A phenylalanine stands on one of the target's helices, in a site that also offers a run of aliphatic side chains, several serines and a few charges. The target is the protein with UniProt accession Q9ZU90, and the binder is a helical miniprotein of 100 residues.

Target sequence: MKTELEEEEEEEWRSVHEVLLIVLPYLHSLFELLSMIRVSRSLRDAIRDETALWTKLVIEPPLSSRLTDDILSEFSSKSAGKLKTLILRQCLMVTNKGLRRVVDANPLITKIIVPGCSGLTPEGIMECVESLSKNNHKLETLHINGVNGFTKQHLSALYTYLSSEGTIDLEVCPKCDEVRMIPSCSRESCNQKQRKCRGCWLCIPRCAECAVCLVGSDTESQEAACGNDDVLCLECWLVLPKCRFCNKPYCTNHSSRRHEIAITDAASRPSFECEACYYRAGTNPYEVDYQI

Starting binder sequence: TDQERINDYMQEANELQDEGNYELAVLMFMLAIFISREHNDKTMVAQIYNRLATLFSQMGNHELAIWWYRFALDVATELGDQETIQDVRDELERIKSQHE

Predicted complex (target, then binder):
Amino acid sequence: MKTELEEEEEEEWRSVHEVLLIVLPYLHSLFELLSMIRVSRSLRDAIRDETALWTKLVIEPPLSSRLTDDILSEFSSKSAGKLKTLILRQCLMVTNKGLRRVVDANPLITKIIVPGCSGLTPEGIMECVESLSKNNHKLETLHINGVNGFTKQHLSALYTYLSSEGTIDLEVCPKCDEVRMIPSCSRESCNQKQRKCRGCWLCIPRCAECAVCLVGSDTESQEAACGNDDVLCLECWLVLPKCRFCNKPYCTNHSSRRHEIAITDAASRPSFECEACYYRAGTNPYEVDYQI
Amino acid sequence: TDQERINDYMQEANELQDEGNYELAVLMFMLAIFISREHNDKTMVAQIYNRLATLFSQMGNHELAIWWYRFALDVATELGDQETIQDVRDELERIKSQHE
């Protein structure tokens, strides 16, 4: 008869490397990978040695604010030319040259998702996509919302490089005839009828958090801390964390702008101060330290 | 079910963390966090962020611990989970006082 110790040994997890191979398909972002390399020498070495791990590169806040072209090249080089998916969210310091360098080194890329990367231009995107089209390669996904200046001609040309099922997150707005992102609206009334709310952010007032349209006599908008006349539906406003002083929330995309407030009383609720209130009070700017 | 898998991974990860087997604990937490995100289980996501922060604090990596605590605090605040909020704030204060 086996002892309890022998039964426990048979139920123990396999080596770190074996479990890492199970985890690989589920890894989300570079921050998660960099956190794991700080756990042990064994995990660092296993992550370094596993080139399949680097076929997808995802960089988003908090790391995105520190990403330069050179740092991008360093991390993308770990794929050894096998990168398939590149996701850069709000990477303001990345330029056309940096993106082109990655694309040239990684001819297998099928997904480019670069929302809010305002250092990129339509011309830079066109050059990268043209470079990828060599050897009958087909791009599947191109998300470029936040890159200004796309024209109908650009959009038409981009679609010649995509697979038949490929997607671009920009289209011609039916209200203003400009190339824009046209958000989906999850309102039941919009889903059941011809979408009267089909239009870009400039043409259709929408919740900054969930993108539901705010047109019609029954909808009221709530003010956000995000600025630029950003508004929220009541449902999102109610659940989003609020500035302690002005009671306005940030949407999720702008949540990094919060200034944490020190707790002075054990019964105090957690809170933050928005940038407008922070600078009005004359306090020092908030600093984010994520030197990993 | 996926909920049973999350619970199993979390139980195993917590035991491994308590034993100091941080390598396997991190990997179990990552398995749990992926499934939790797929099901939009923000309560579980906040718990996993909190455990990861505690793990890095136990390892002496206070910078990573602070970032994982901030992620936990953000999600717990959205949920109105006052117990988690207070727990995270207590841990952040402990870390700050040890480095002053």

All structures and binding effects here are computed predictions; none has been measured.

That phenylalanine is target F31, and at the start L64, W67, W68 and F71 of binder helix 4 gather around it. Helix 3 sets F56 and M59 against target V39. Helix 2 covers target V16, V19, L20, V23 and M36, and its R37 forms a salt bridge with target E32. Each trial alters the parent sequence, meaning the best design so far, and is judged against it.

Trial 1 makes two replacements, M to K at position 30 and E to H at position 78. Against the target, this variant is predicted to perform far worse than the parent sequence. Binder M30, on helix 2, rests on target E32 and M36, while E78, on helix 4, only grazes target P241 and T252. The variant cannot be placed reliably, so its contacts are unknown. Burying a charged lysine in a largely hydrophobic interface may be the cost, but the two replacements are not separated. Neither is kept.

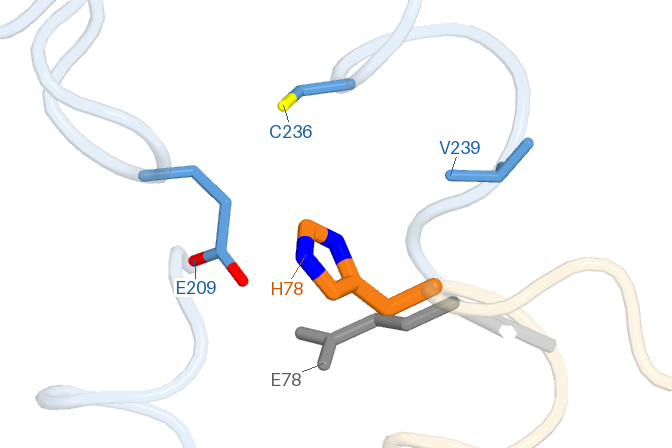
E to H at position 78, with the old binder laid onto the new pose, the old side chain in gray, the new in orange, and target E209, C236 and V239 in blue. Each close-up shows one of several predicted models, with close polar atoms joined by dashes; some don't hold up in repeat predictions, and the text doesn't count them.

In trial 2, with M to F at position 30 and D to Y at position 74, the modelled complex seems about as tightly bound as before. F30 keeps the methionine's partners and adds target L27. On helix 4, Y74 reaches target P61 and P62, where the aspartate had no lasting contact. The pose shifts: binder W67 and W68 gain partners, while binder L27 loses target L43. Added contacts need not improve a design, and the parent sequence stands.

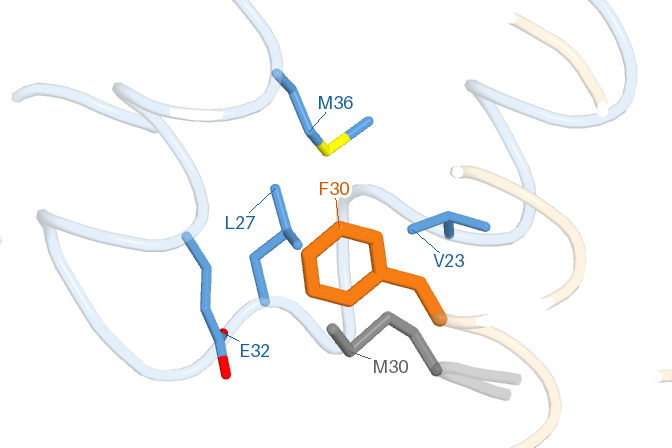
M to F at position 30, with target V23, L27, E32 and M36.

For trial 3, consider W to F at position 68 with R to W at position 70. Relative to the parent sequence, predicted affinity is sharply lowered. Binder W68 lies against target F31 and S35 and hydrogen bonds to that serine, whereas R70, also on helix 4, has no stable partner. Phenylalanine lacks the indole NH needed for such a bond, which could explain the loss. With no trustworthy pose, however, the bulky W70 cannot be cleared, and both replacements are dropped.

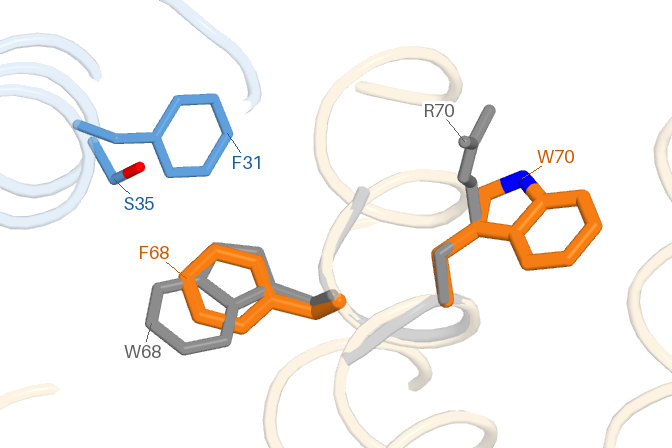
W to F at position 68 and R to W at position 70, with target F31 and S35 and the old binder laid onto the new pose.

Trial 4 pairs M to F at position 30 with E to Y at position 38. The predicted affinity conferred by the pair exceeds that of the parent sequence. F30 sits on target E32 and M36, as methionine did, and one helical turn away binder F34 gains target V23 and L27. Position 38, also on helix 2, has no persistent target contact with either side chain. The ring at position 30 plausibly helps seat the helix, though this trial cannot assign the credit. Both replacements enter the parent sequence.

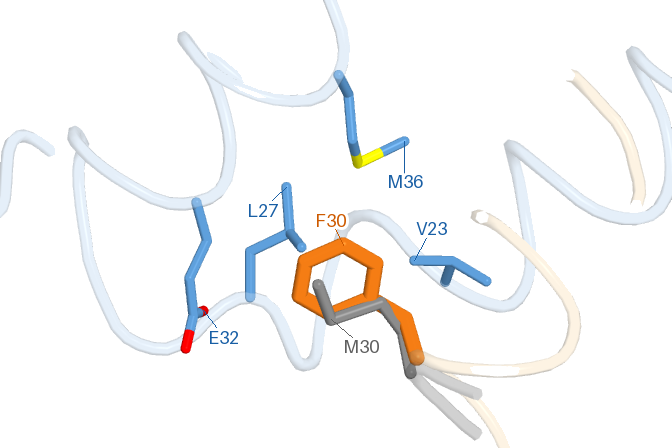
M to F at position 30, beside target V23, L27, E32 and M36.

Trial 5 combines Y to E at position 38 with F to Y at position 71. The variant is predicted to perform on par with the parent sequence. Y71 retains the phenylalanine's contacts with target F31 and P62, and also touches P61 and hydrogen bonds to its backbone. Position 38 stays out of contact, but binder F34 loses target V23 and L27. Gain and loss may cancel, and nothing is carried forward.

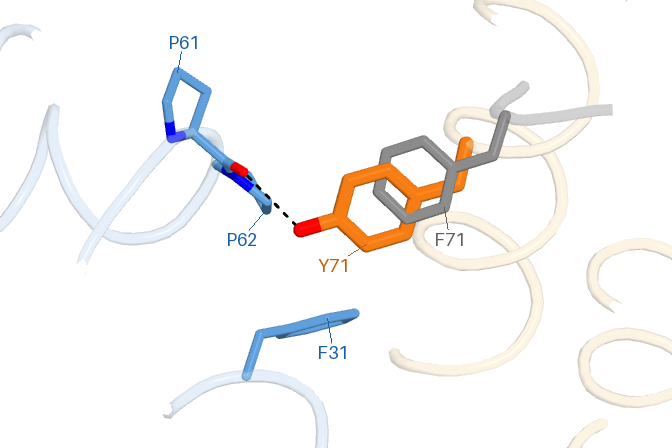
F to Y at position 71, with target F31, P61 and P62.

In trial 6, with Y to E at position 38 and Q to I at position 82, the computed complex seems roughly as tightly bound as that of the parent sequence. Q82, on helix 5, only brushes target P270, whereas isoleucine settles against I263, S268, R269 and P270. Binder E23 gains a hydrogen bond to target S42, but binder L27, M28 and L71's present occupant, F71, lose target V23, V19 and F31, respectively. This looks like a trade of central packing for peripheral packing, and it is not adopted.

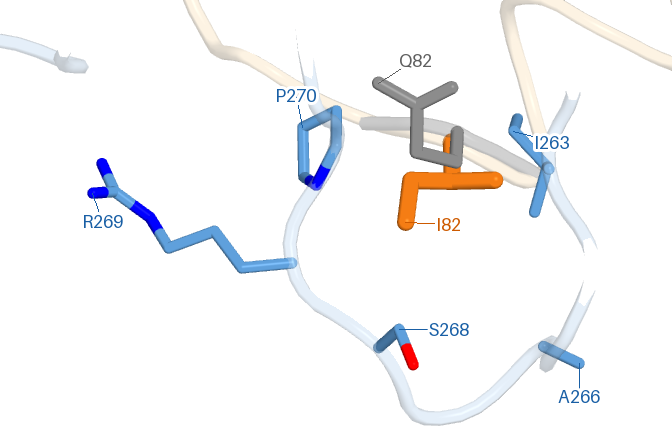
Q to I at position 82, with target I263, S268, R269 and P270 and the old binder laid onto the new pose.

For trial 7, consider Y to E at position 38 with Q to F at position 86, on helix 5. Predicted affinity is neither clearly raised nor lowered. Neither position holds a target contact before or after, which suggests that the binder's Y38 contributes little. The parent sequence is unchanged.

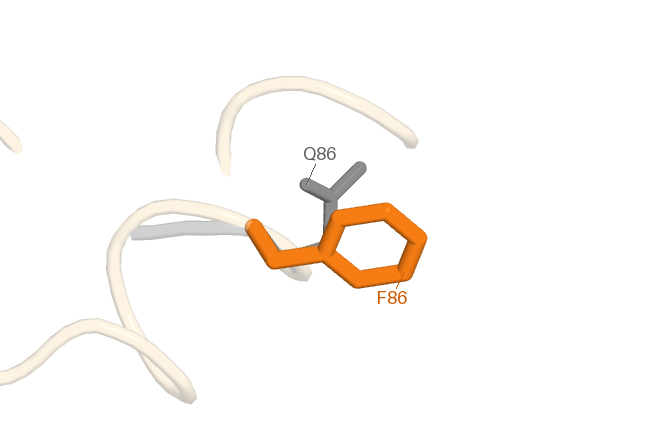
Q to F at position 86, with the old binder laid onto the new pose and no target residue near enough to draw.

Trial 8 joins Y to E at position 38 with M to L at position 59. The affinity expected from these replacements exceeds that of the parent sequence. Position 38 again makes no lasting contact, and on helix 3 leucine meets target V39 just as methionine did, so the contacts do not explain the gain. Leucine is branched and less flexible, and may give up less freedom on binding. The parent sequence takes L59 and returns to E38.

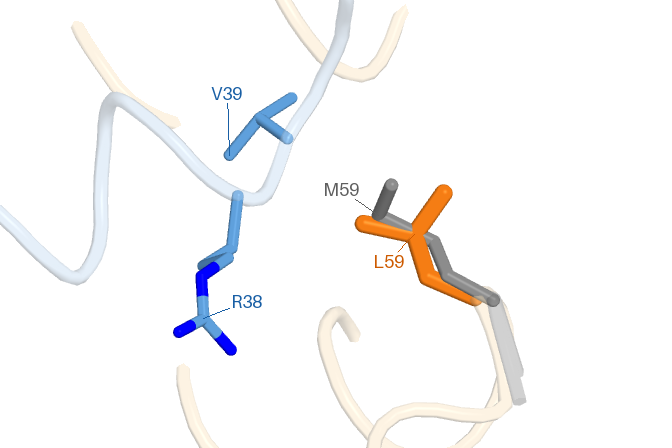
M to L at position 59, with target R38 and V39.

Trial 9 makes one replacement, L to M at position 59. Against the target, the variant is predicted to perform worse than the parent sequence. Both side chains touch target V39, but this reversal isolates the position and shows a preference for leucine, presumably a matter of shape or rigidity. L59 stays.

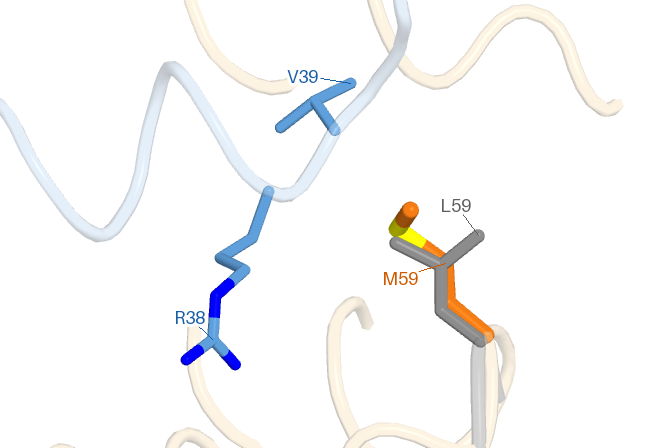
L to M at position 59, with target R38 and V39 and the old binder laid onto the new pose.

In trial 10, with L to M at position 59 and L to Y at position 79, the modelled complex seems more loosely bound. Position 59 still meets target V39, and position 79, on helix 4, engages the target in neither form, although binder Q82 picks up target I263. The methionine is the likely cause, given trial 9. Both replacements are discarded.

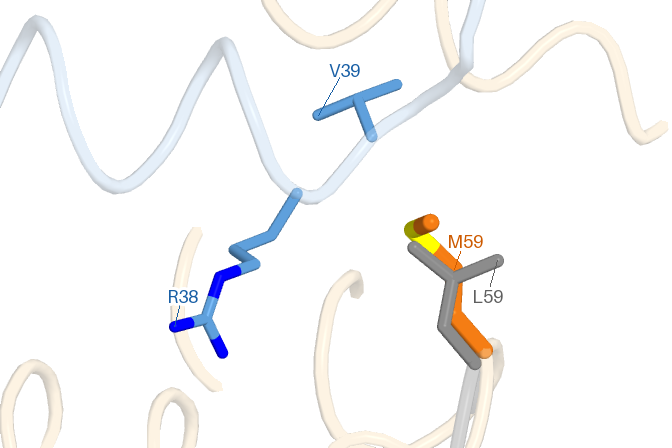
L to M at position 59, beside target R38 and V39, with the old binder overlaid on the new pose.

For trial 11, consider L to M at position 59 with F to W at position 71. Relative to the parent sequence, computed affinity is lowered. M59 keeps target V39, and the larger ring of W71 finds only the same partners, target F31 and P62. Because M59 is unfavorable alone, we can say only that tryptophan fails to compensate. Neither is retained.

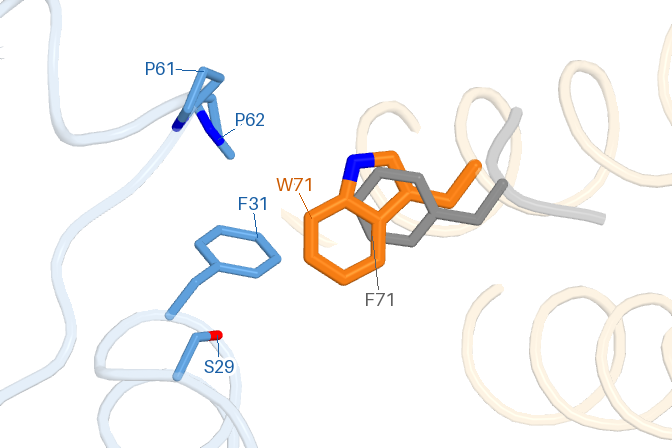
F to W at position 71, with target S29, F31, P61 and P62.

Trial 12 brings N to E at position 61, L to F at position 64, R to Q at position 70 and F to L at position 71. The predicted affinity conferred by this set exceeds that of the parent sequence. In the loop before helix 4, N61 hardly reaches target R38, whereas E61 lies against it and forms a salt bridge. F64 keeps the leucine's contacts with target F31, S35 and R38 and adds L34. The smaller L71 still covers target F31 and P62, and position 70 remains unengaged.

The pose also shifts, bringing binder L27 onto target M36 and binder W67 onto target L63 and R66. Charge pairing and fuller packing near target F31 are reasonable explanations, but no replacement is tested alone. All four pass into the parent sequence.

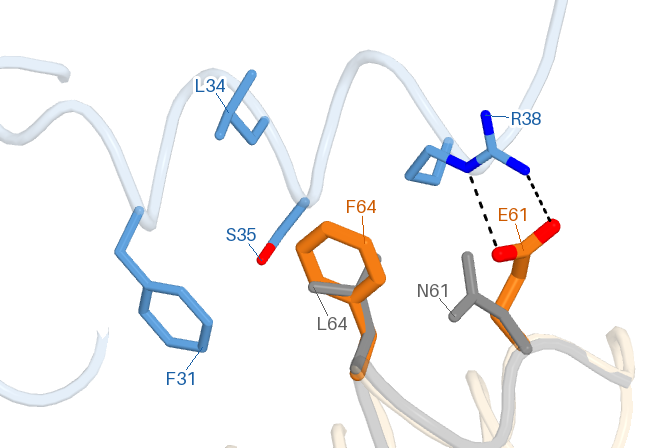
L to F at position 64 and N to E at position 61, with target F31, L34, S35 and R38 and the old binder laid onto the new pose.

Trial 13 is L to Q at position 24, on helix 2. The variant is expected to perform on par with the parent sequence. Leucine rests on target V16 and V19; glutamine instead lies against target W13 and hydrogen bonds to its backbone. Binder E12 and M28 also engage W13, and binder R89 pairs with target E260. Meanwhile binder L27 and F34 lose target V23, and F34 loses target L27. The new contacts seem only to offset the lost hydrophobic packing, and L24 stays.

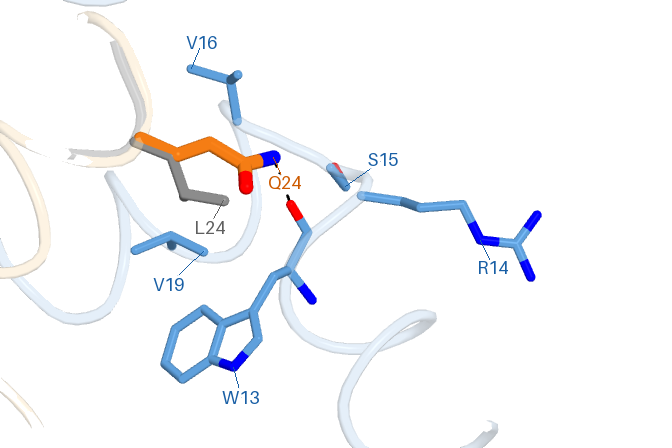
L to Q at position 24, with target W13, R14, S15, V16 and V19.

In trial 14, with I to L at position 33, W to Y at position 67 and K to E at position 96, the predicted complex seems about as tightly bound as before. Y67 keeps the tryptophan's packing against target F31, P62 and L63, and hydrogen bonds to R66 in place of packing against it. Binder T77 gains contact with target R258, while positions 33 and 96, on helices 2 and 5, remain without steady partners. Either aromatic appears workable at position 67, and the parent sequence stands.

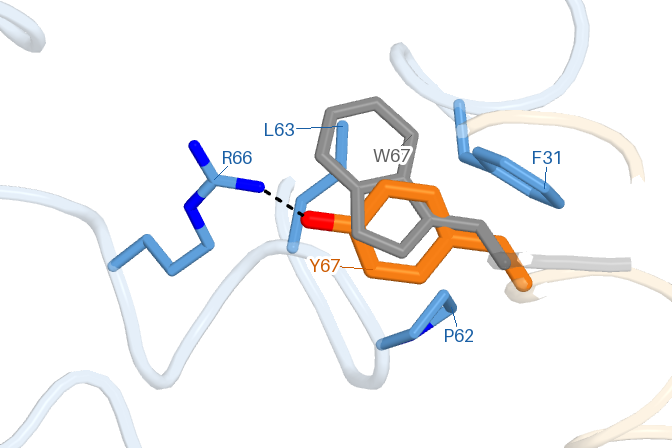
W to Y at position 67, with target F31, P62, L63 and R66.

The best design overall comes from trial 12, and differs from the start by F30, L59, E61, F64, Q70 and L71. It is predicted to bind far better than the starting design, through a confidently modelled interface.

Final binder sequence: TDQERINDYMQEANELQDEGNYELAVLMFFLAIFISREHNDKTMVAQIYNRLATLFSQLGEHEFAIWWYQLALDVATELGDQETIQDVRDELERIKSQHE

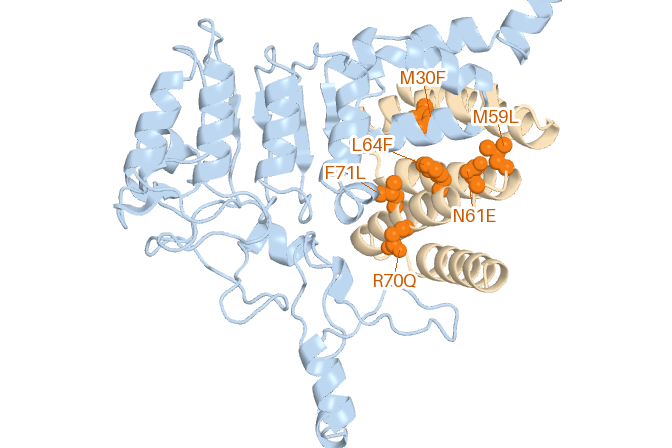
The whole final complex, with the target in pale blue, the binder in pale orange and side chains that differ from the start as orange spheres.

For this target, the predictions favor a broad hydrophobic face bordered by complementary charges. On binder helix 2, L24, L27, F30, L31 and F34 cover the target surface from V16 to M36. On helix 3, F56 and L59 meet target V39, with leucine preferred to methionine at position 59. On helix 4, aromatic side chains at positions 64, 67 and 68 and a hydrophobic one at 71 surround target F31. Binder W68 and E23 hydrogen bond to target S35 and S40, and binder R37, E61 and E63 pair with target E32, R38 and R66, respectively. Several of these positions are never varied, so their roles rest on modelled contacts alone.

The predictions argue against lysine at position 30 and against giving up the tryptophan at position 68, although each warning comes from a paired replacement. They show no clear reward for extra packing at positions 74 and 82, or for aromatic rings at positions 79 and 86, where the side chains make no lasting contact with the target.